Interviewer: What is the target, and where does the binder sit?

Designer: It is a toxin from an unclassified Aureimonas, possibly just one domain of it. The binder, an antibody Fv, covers two helices and the neighboring strands. All structures and outcomes here are model predictions, likely but not verified by measurement.

Interviewer: The target sequence is: MDGYRLTDIADKRLADIYAYSLLRFGKAPARTYFLGLHEAFNRIVAHPELGRLVEGRSRTRRLVHRRHSIFYEVDTIGVLILDILGAGQDPELHDPQS

The starting VH and VL are: VH: QVQLVQSGAEVKKPGSSVKVSCKASGGNFINRTMSWVRQAPGQGLEWMGGITIYDGKTNYAQKFQGRVTITADESTSTAYMELSSLRSEDTAVYYCARSLTYGSGGTLGVWGKGTTVTVSS VL: QSVLTQPPSVSAAPGQKVTISCSGSSSNIGSKVVSWYQQLPGTAPKLLIYDNSERPSGIPDRFSGSKSGTSATLGITGLQTGDEADYYCGTRDSSLGNAVVFGGGTKLTVL

Predicted starting complex, target first:
Amino acid sequence: MDGYRLTDIADKRLADIYAYSLLRFGKAPARTYFLGLHEAFNRIVAHPELGRLVEGRSRTRRLVHRRHSIFYEVDTIGVLILDILGAGQDPELHDPQS
Amino acid sequence: QVQLVQSGAEVKKPGSSVKVSCKASGGNFINRTMSWVRQAPGQGLEWMGGITIYDGKTNYAQKFQGRVTITADESTSTAYMELSSLRSEDTAVYYCARSLTYGSGGTLGVWGKGTTVTVSS
Amino acid sequence: QSVLTQPPSVSAAPGQKVTISCSGSSSNIGSKVVSWYQQLPGTAPKLLIYDNSERPSGIPDRFSGSKSGTSATLGITGLQTGDEADYYCGTRDSSLGNAVVFGGGTKLTVL
Repeated sequence: MDGYRLTDIADKRLADIYAYSLLRFGKAPARTYFLGLHEAFNRIVAHPELGRLVEGRSRTRRLVHRRHSIFYEVDTIGVLILDILGAGQDPELHDPQS
Repeated sequence: QVQLVQSGAEVKKPGSSVKVSCKASGGNFINRTMSWVRQAPGQGLEWMGGITIYDGKTNYAQKFQGRVTITADESTSTAYMELSSLRSEDTAVYYCARSLTYGSGGTLGVWGKGTTVTVSS
Repeated sequence: QSVLTQPPSVSAAPGQKVTISCSGSSSNIGSKVVSWYQQLPGTAPKLLIYDNSERPSGIPDRFSGSKSGTSATLGITGLQTGDEADYYCGTRDSSLGNAVVFGGGTKLTVL
């Protein structure tokens, strides 16, 4: 049972992740990774404080799942997945250049 | 902008089966649930079941369990609903509907125009 | 027979306000988000309200939704003759294996 929902941005990111994975790795690996992301969303539903608070944000949390960071918050309805960024795009990850 | 294009009207005899298709254009087909909802003449909306595209899992209303089969073909972005052992009371408009991007609470965000199925002898 | 109860009809004059109720239980409205659908005569249903109170793009703000306890309400202000339609509430019901359930529908007449 789904206890989460996605913003339009996160939805588009999921579509892009699947399309990239399908093209590069084929259907079976793409589907496995996609299922894993949805399973991670379900873990957030079960444990909403699992992700770390994003610096400078009072309500936004971040959970790393393999090659992606999942940004989310909890509102009056439940878990809202805000964005899903590749590890190199995530400003919360350590940047060797800084 | 997503459109759902359904197959054409069907006239069927009692005891036969019907299979209705629903092709999605645009959008993120893989990350959606496709539902089928019917409406008999002068009646309200009745959810028949749905399929979550990425894992293929189905959920059927108990009334239709055993008679309805919902499938999807990701490569053509098409969902199907097959209803067997047709009776006259199955005469209805059959709609497909797609979930919203983040409405996991059974929200039906985009609707096809419907397929009329008439069951008569 | 619907597990969600709506009045069969409501009416009001153009420019007026109307509300449409949807009564459920703890296994549906009490624990799940509510959607509302508009069905104009001879057309497919259209999503009007989702997540209890959110409007999809293109739905004017004179349509509003709310929920309290096991009941939900659709509000329509500034009624227009083009609002004559059937209105359905919808949600999931955990006691029915998370099946989607609809109210019986409410026919709105703009007098």

How do we refer to positions?

Designer: Numbering is sequential along each chain. Binder residues are marked VH or VL, and the others belong to the target. Each trial is compared with the parent, the best design so far.

Interviewer: What does VH S104R do, in CDR-H3?

Designer: It scores above the start and becomes the parent. VH Ser104 only grazes target Asp2 and Tyr4, whereas arginine lies against Arg5 and hydrogen-bonds to the Leu6 backbone. Those contacts apparently outweigh having two positive charges close together.

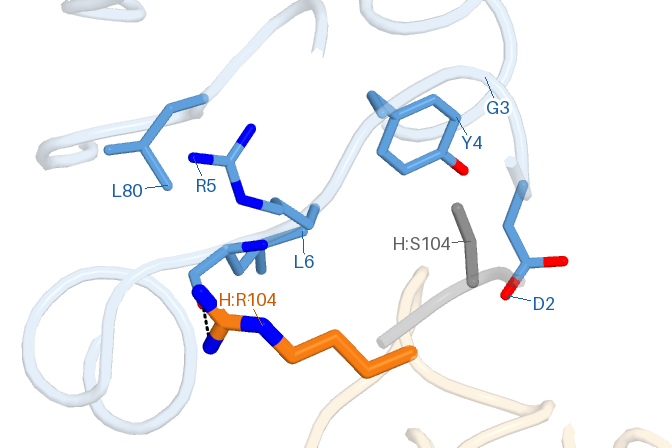
VH S104R near target Tyr4, Arg5 and Leu6, with the old side chain gray, the new one orange and the target blue. Throughout, dashed lines are the polar contacts of just the one model drawn; the discussion ignores those that don't recur across predictions.

Interviewer: And VH T101D together with VL D51Y?

Designer: That pair is a far poorer predicted binder. In CDR-L2, tyrosine touches target Arg5 and Ile77 but gives up the salt bridge from VL Asp51 to Arg5. VH Thr101 rests on Asp11, while aspartate leaves it, perhaps repelled. VH Arg104 also loses Arg5. Either swap could be responsible.

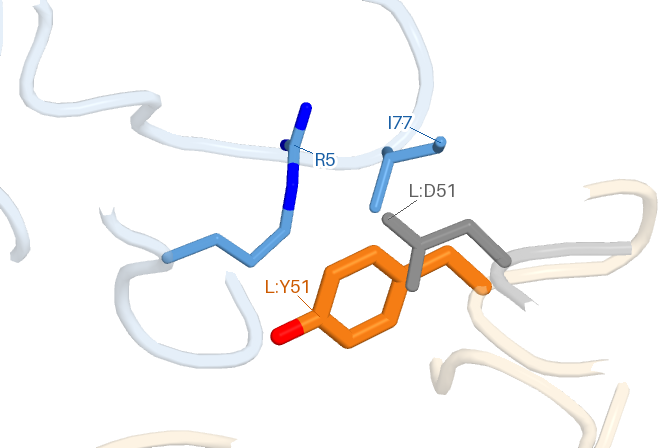
VL D51Y with target Arg5 and Ile77.

Interviewer: What about VH Y54H, in CDR-H2?

Designer: It is inferior by the score. Like tyrosine, histidine sits against target Phe34, Leu35 and His38 and keeps a backbone hydrogen bond to Arg31. The contacts don't explain the drop, though a smaller, more polar ring may cover this patch less well.

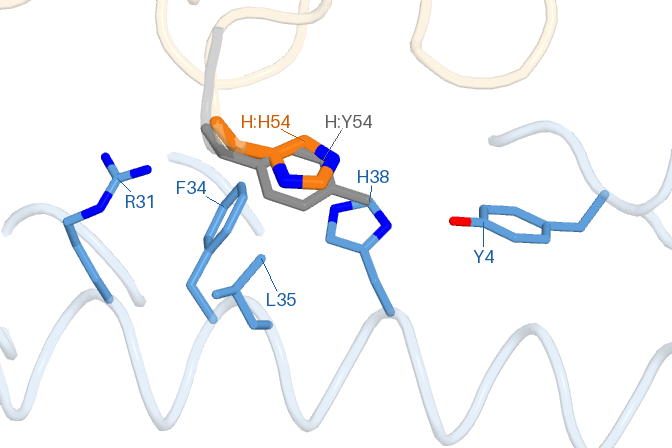
VH Y54H with target Arg31, Phe34, Leu35 and His38.

Interviewer: How does VH T101V fare?

Designer: It scores below the parent. Valine has threonine's shape without the hydroxyl, and it touches target His38 instead of Asp11. That suggests the polar group helps seat this part of CDR-H3.

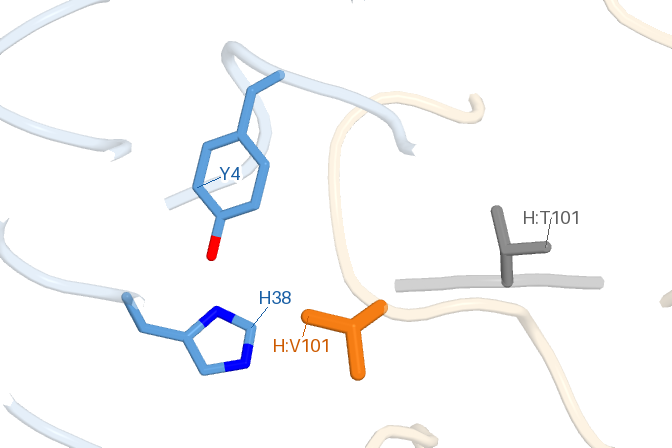
VH T101V near target Tyr4 and His38, with the old binder laid onto the new pose.

Interviewer: Suppose the swap is VH Y54K?

Designer: The result is a poorer predicted binder. Lysine keeps tyrosine's partners, and CDR-H3 adds contacts with target Leu6, but the salt bridge from VL Arg92 to Asp2 disappears. Taken with histidine, this suggests the largely nonpolar patch prefers a broad aromatic ring.

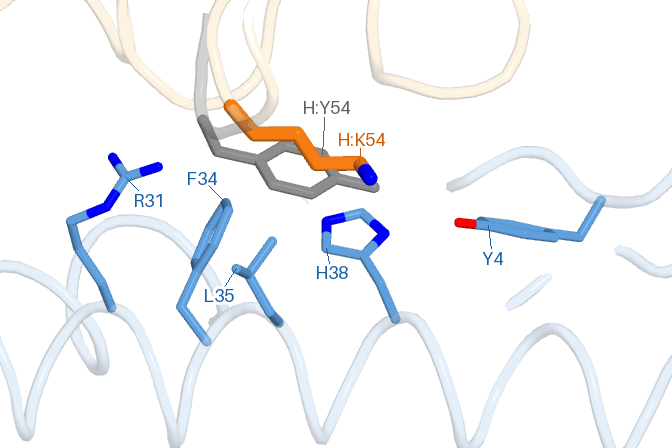
VH Y54K with target Arg31, Phe34, Leu35 and His38.

Interviewer: What happens with VH N31R plus VL D51E?

Designer: They score far below the parent. VH Asn31, in CDR-H1, hydrogen-bonds to target Asp11 and His38, and VL Asp51 pairs with Arg5. The variant has no reliable modelled placement, so there are no new contacts to read. Both side chains grow longer, but I can't single out either.

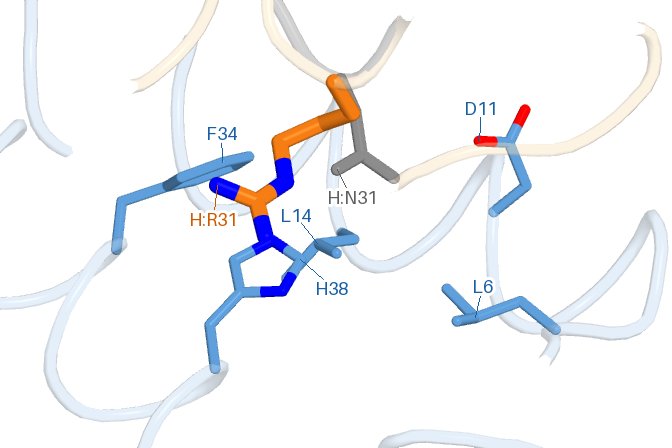
VH N31R near target Asp11, Phe34 and His38, with the variant laid onto the earlier design's pose.

Interviewer: And VH T101I?

Designer: By the score, it is inferior. Isoleucine leans on target Arg5 and Leu6 instead of Asp11. Each replacement for VH Thr101 leaves that aspartate, so a small, neutral, polar side chain seems to suit the spot.

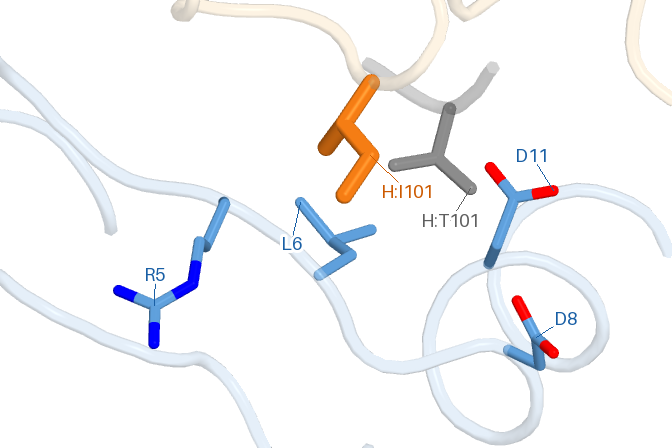
VH T101I with target Arg5, Leu6 and Asp11.

Interviewer: What does the trial of VH R104S with VL D51Q show?

Designer: It gives a poorer predicted binder. Returning to serine removes the side-chain bond to the target's Leu6 backbone and most contact with Arg5. Glutamine still hydrogen-bonds to Arg5, but without aspartate's charge. Undoing the earlier gain could account for the drop, so glutamine's share is unclear.

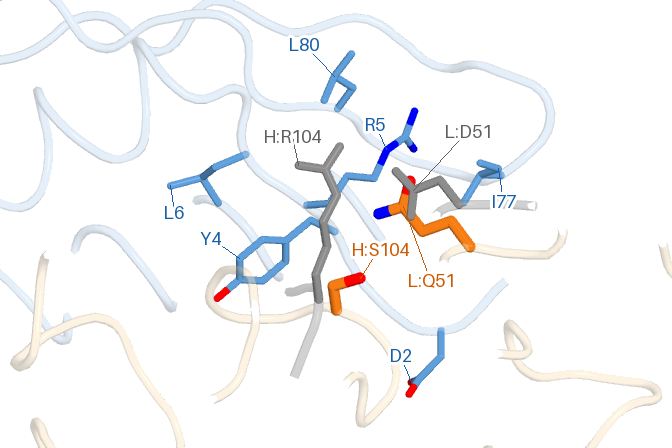
VH R104S and VL D51Q with target Arg5, Leu6 and Ile77.

Interviewer: How about VH N31S?

Designer: That scores below the parent. Serine still touches target Phe34 but loses asparagine's hydrogen bonds to Asp11 and His38. It is probably too short to reach them.

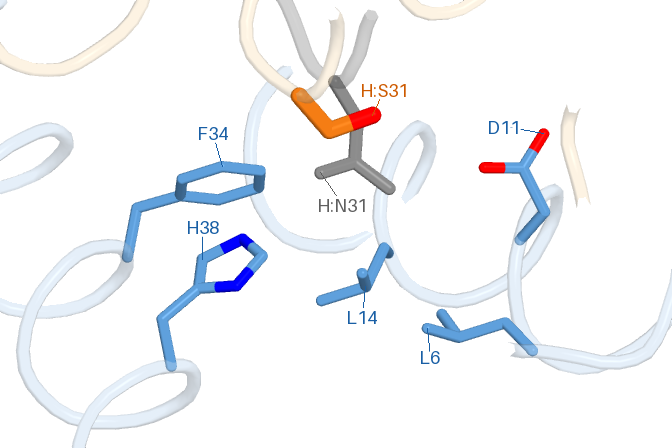
VH N31S with target Asp11, Phe34 and His38.

Interviewer: And VL R92K, in CDR-L3?

Designer: It scores about level with the parent, which stays in place. Arginine forms a salt bridge with target Asp2, while lysine only brushes it. That bridge to a loop near the chain's end seems to contribute little.

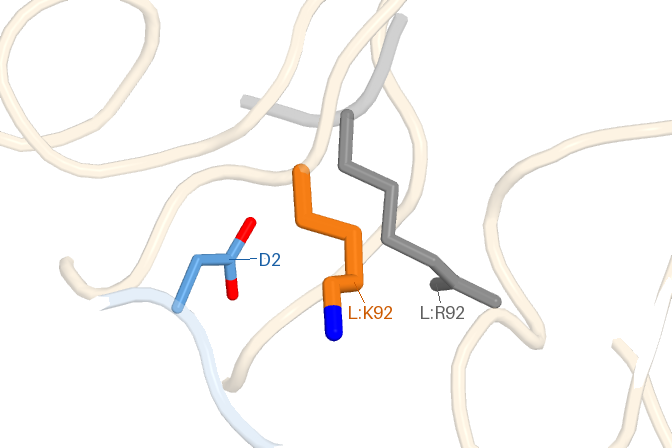
VL R92K with target Asp2.

Interviewer: What does VH G103S do?

Designer: It makes a poorer predicted binder. Glycine skims target Asp2, Tyr4 and Arg5, and serine presses against Tyr4. Despite the added contact, CDR-H3 may need glycine's small size or backbone freedom here.

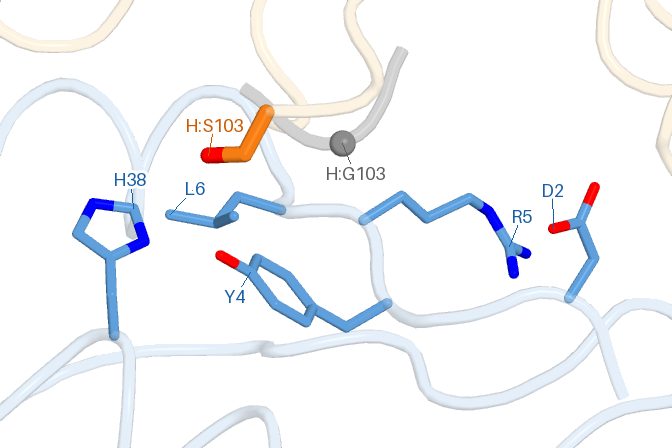
VH G103S with target Asp2, Tyr4 and Arg5.

Interviewer: What about VH I30E, in CDR-H1?

Designer: It is far inferior by the score. Isoleucine lies against target Tyr18 and Phe34, and glutamate retains only Tyr18. VH Asn28 also loses Ala15, VH Asn31 its bond to His38, and the framework's VH Glu74 its bond to Tyr18. A charge on this aromatic patch probably unsettles the surrounding interface.

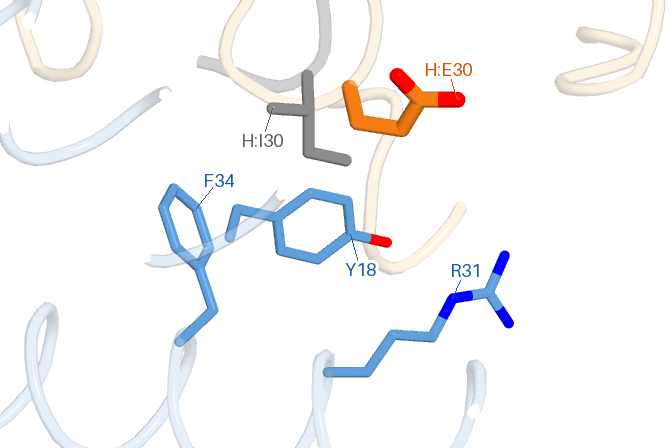
VH I30E with target Tyr18 and Phe34.

Interviewer: And VH I30V combined with VL K32I?

Designer: The combination scores below the parent. Valine keeps both aromatic partners, but VH Tyr54 loses its backbone bond to target Arg31. In CDR-L1, lysine has no stable contact and isoleucine scarcely reaches Asp2. Valine may fill its space less well, though the swaps can't be separated.

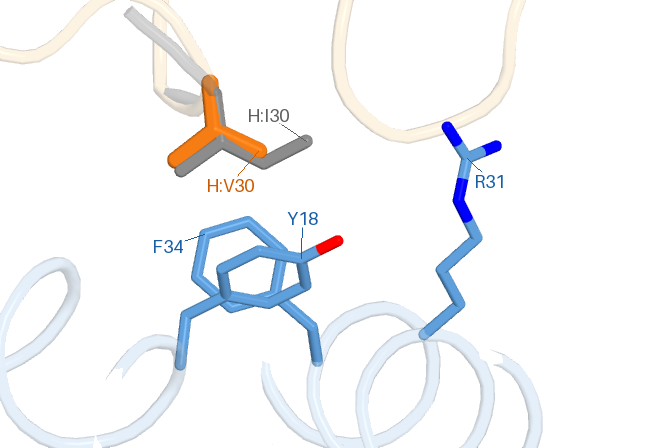
VH I30V with target Tyr18, Arg31 and Phe34.

Interviewer: How does VH G103A compare?

Designer: It is inferior by the score. Alanine makes only glancing contact with target Tyr4, and VL Arg92 loses its bridge to Asp2. Since that bridge seems minor, the likelier explanation is that even a methyl group hinders the loop's fit.

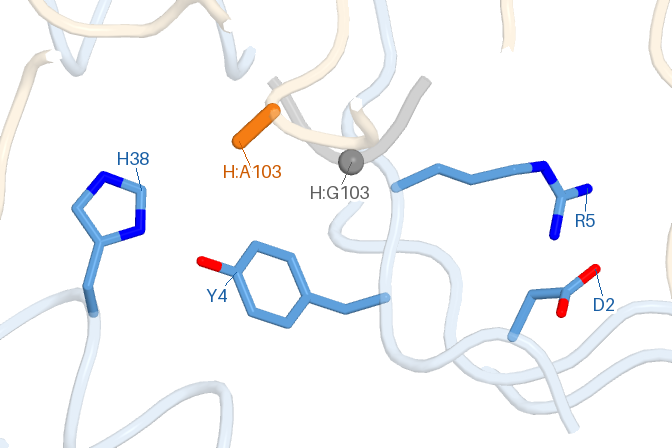
VH G103A with target Asp2, Tyr4 and Arg5.

Interviewer: What comes of VH I30F with VH Y102M?

Designer: The pair is a better predicted binder, and both swaps enter the parent. Phenylalanine offers target Tyr18 and Phe34 a larger nonpolar surface. Methionine keeps VH Tyr102's contacts with Tyr4 and His38, adds Leu14 and Phe34, and makes a backbone hydrogen bond to Asp11. Its flexible chain may settle deeper than a rigid ring. Meanwhile, VH Tyr54 replaces VH Asn31 in bonding to His38. Neither swap can take the credit alone.

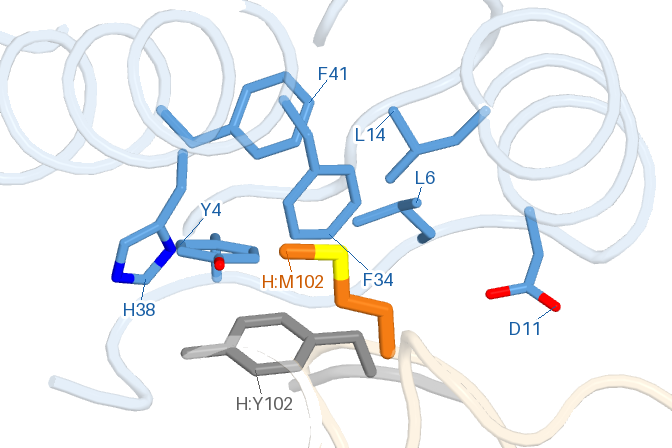
VH Y102M with target Tyr4, Asp11, Leu14, Phe34 and His38.

Interviewer: And VH N31Q?

Designer: It scores above the parent and is carried forward. In this parent, asparagine only rests on target Phe34. Glutamine, one carbon longer, hydrogen-bonds to the Asp11 side chain and the backbones of Asp11 and Ala15, while touching Leu14, Ala15 and Phe34. VH Thr101 also gains a bond to the Leu6 backbone. The extra reach seems to let the amide engage the helix.

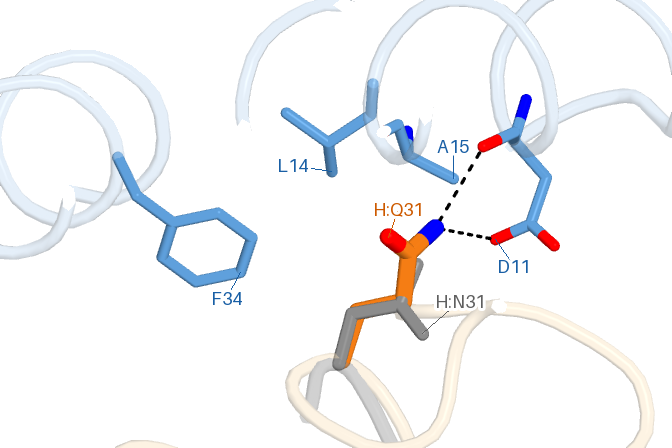
VH N31Q with target Asp11, Leu14, Ala15 and Phe34.

Interviewer: What does VH R104G do?

Designer: It yields a much poorer predicted binder. Glycine makes a backbone hydrogen bond with target Tyr4, but arginine's contacts with Arg5 and Leu6 vanish. VH Thr101 and VH Met102 lose their bonds to the Leu6 backbone too, suggesting that arginine holds the loop against this strand.

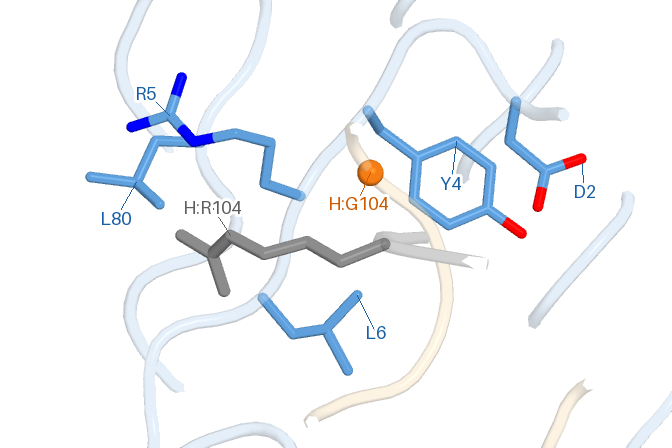
VH R104G with target Tyr4, Arg5 and Leu6.

Interviewer: And VH G103Q?

Designer: It scores far below the parent. Glutamine lies against target Tyr4 and hydrogen-bonds to it, where glycine hardly touches. New bonds also form to Asp11 and Asp2, but VH Thr101 loses Leu6 and Asp11, and VH Asn28 loses Ala15. As with serine and alanine, a side chain here probably disturbs how the loop sits.

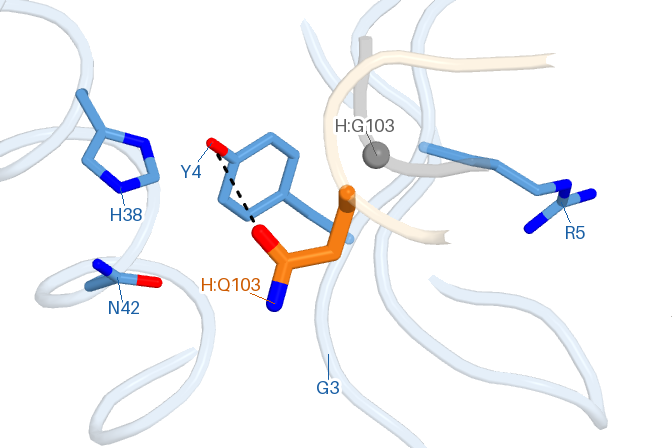
VH G103Q with target Tyr4, Arg5 and His38.

Interviewer: Which design is best overall?

Designer: The one carrying VH S104R, I30F, Y102M and N31Q, with VL unchanged. It scores far above the start, and its interface is predicted with confidence. Its sequences are: VH: QVQLVQSGAEVKKPGSSVKVSCKASGGNFFQRTMSWVRQAPGQGLEWMGGITIYDGKTNYAQKFQGRVTITADESTSTAYMELSSLRSEDTAVYYCARSLTMGRGGTLGVWGKGTTVTVSS VL: QSVLTQPPSVSAAPGQKVTISCSGSSSNIGSKVVSWYQQLPGTAPKLLIYDNSERPSGIPDRFSGSKSGTSATLGITGLQTGDEADYYCGTRDSSLGNAVVFGGGTKLTVL

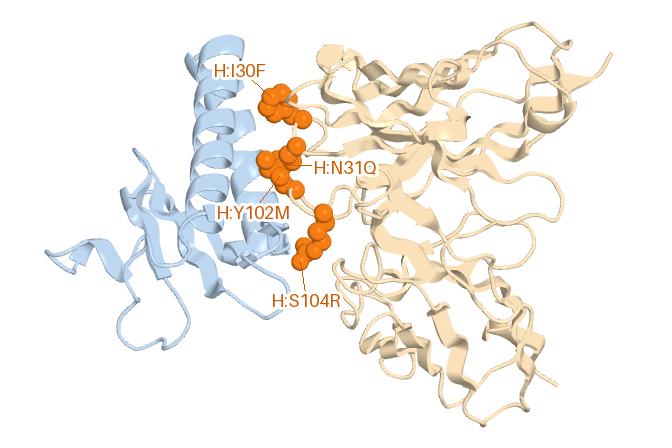
The whole final complex, with the target pale blue, the binder pale orange and side chains that differ from the start as orange spheres.

Interviewer: So what does this target want from a binder?

Designer: The predictions favor nonpolar cover for its helices: VH Phe30 on target Tyr18 and Phe34, VH Tyr54 on Phe34, Leu35 and His38, and VH Met102 reaching Leu14 and Phe34. The evidence for VH Phe30 and VH Met102 is joint.

Around target Asp11, they favor a long amide at VH Gln31 and a small hydroxyl at VH Thr101, alongside the untested salt bridge from VH Arg32. Along the strand, they favor VH Arg104 bonding to the Leu6 backbone, with glycine beside it at VH position 103. VL Asp51 supplies a negative partner for Arg5, although it is never swapped alone.

They disfavor a negative charge at VH position 30, histidine or lysine in place of VH Tyr54, hydrophobic replacements for VH Thr101, shortening VH positions 31 or 104, and adding a side chain at VH position 103, even one that makes new contacts.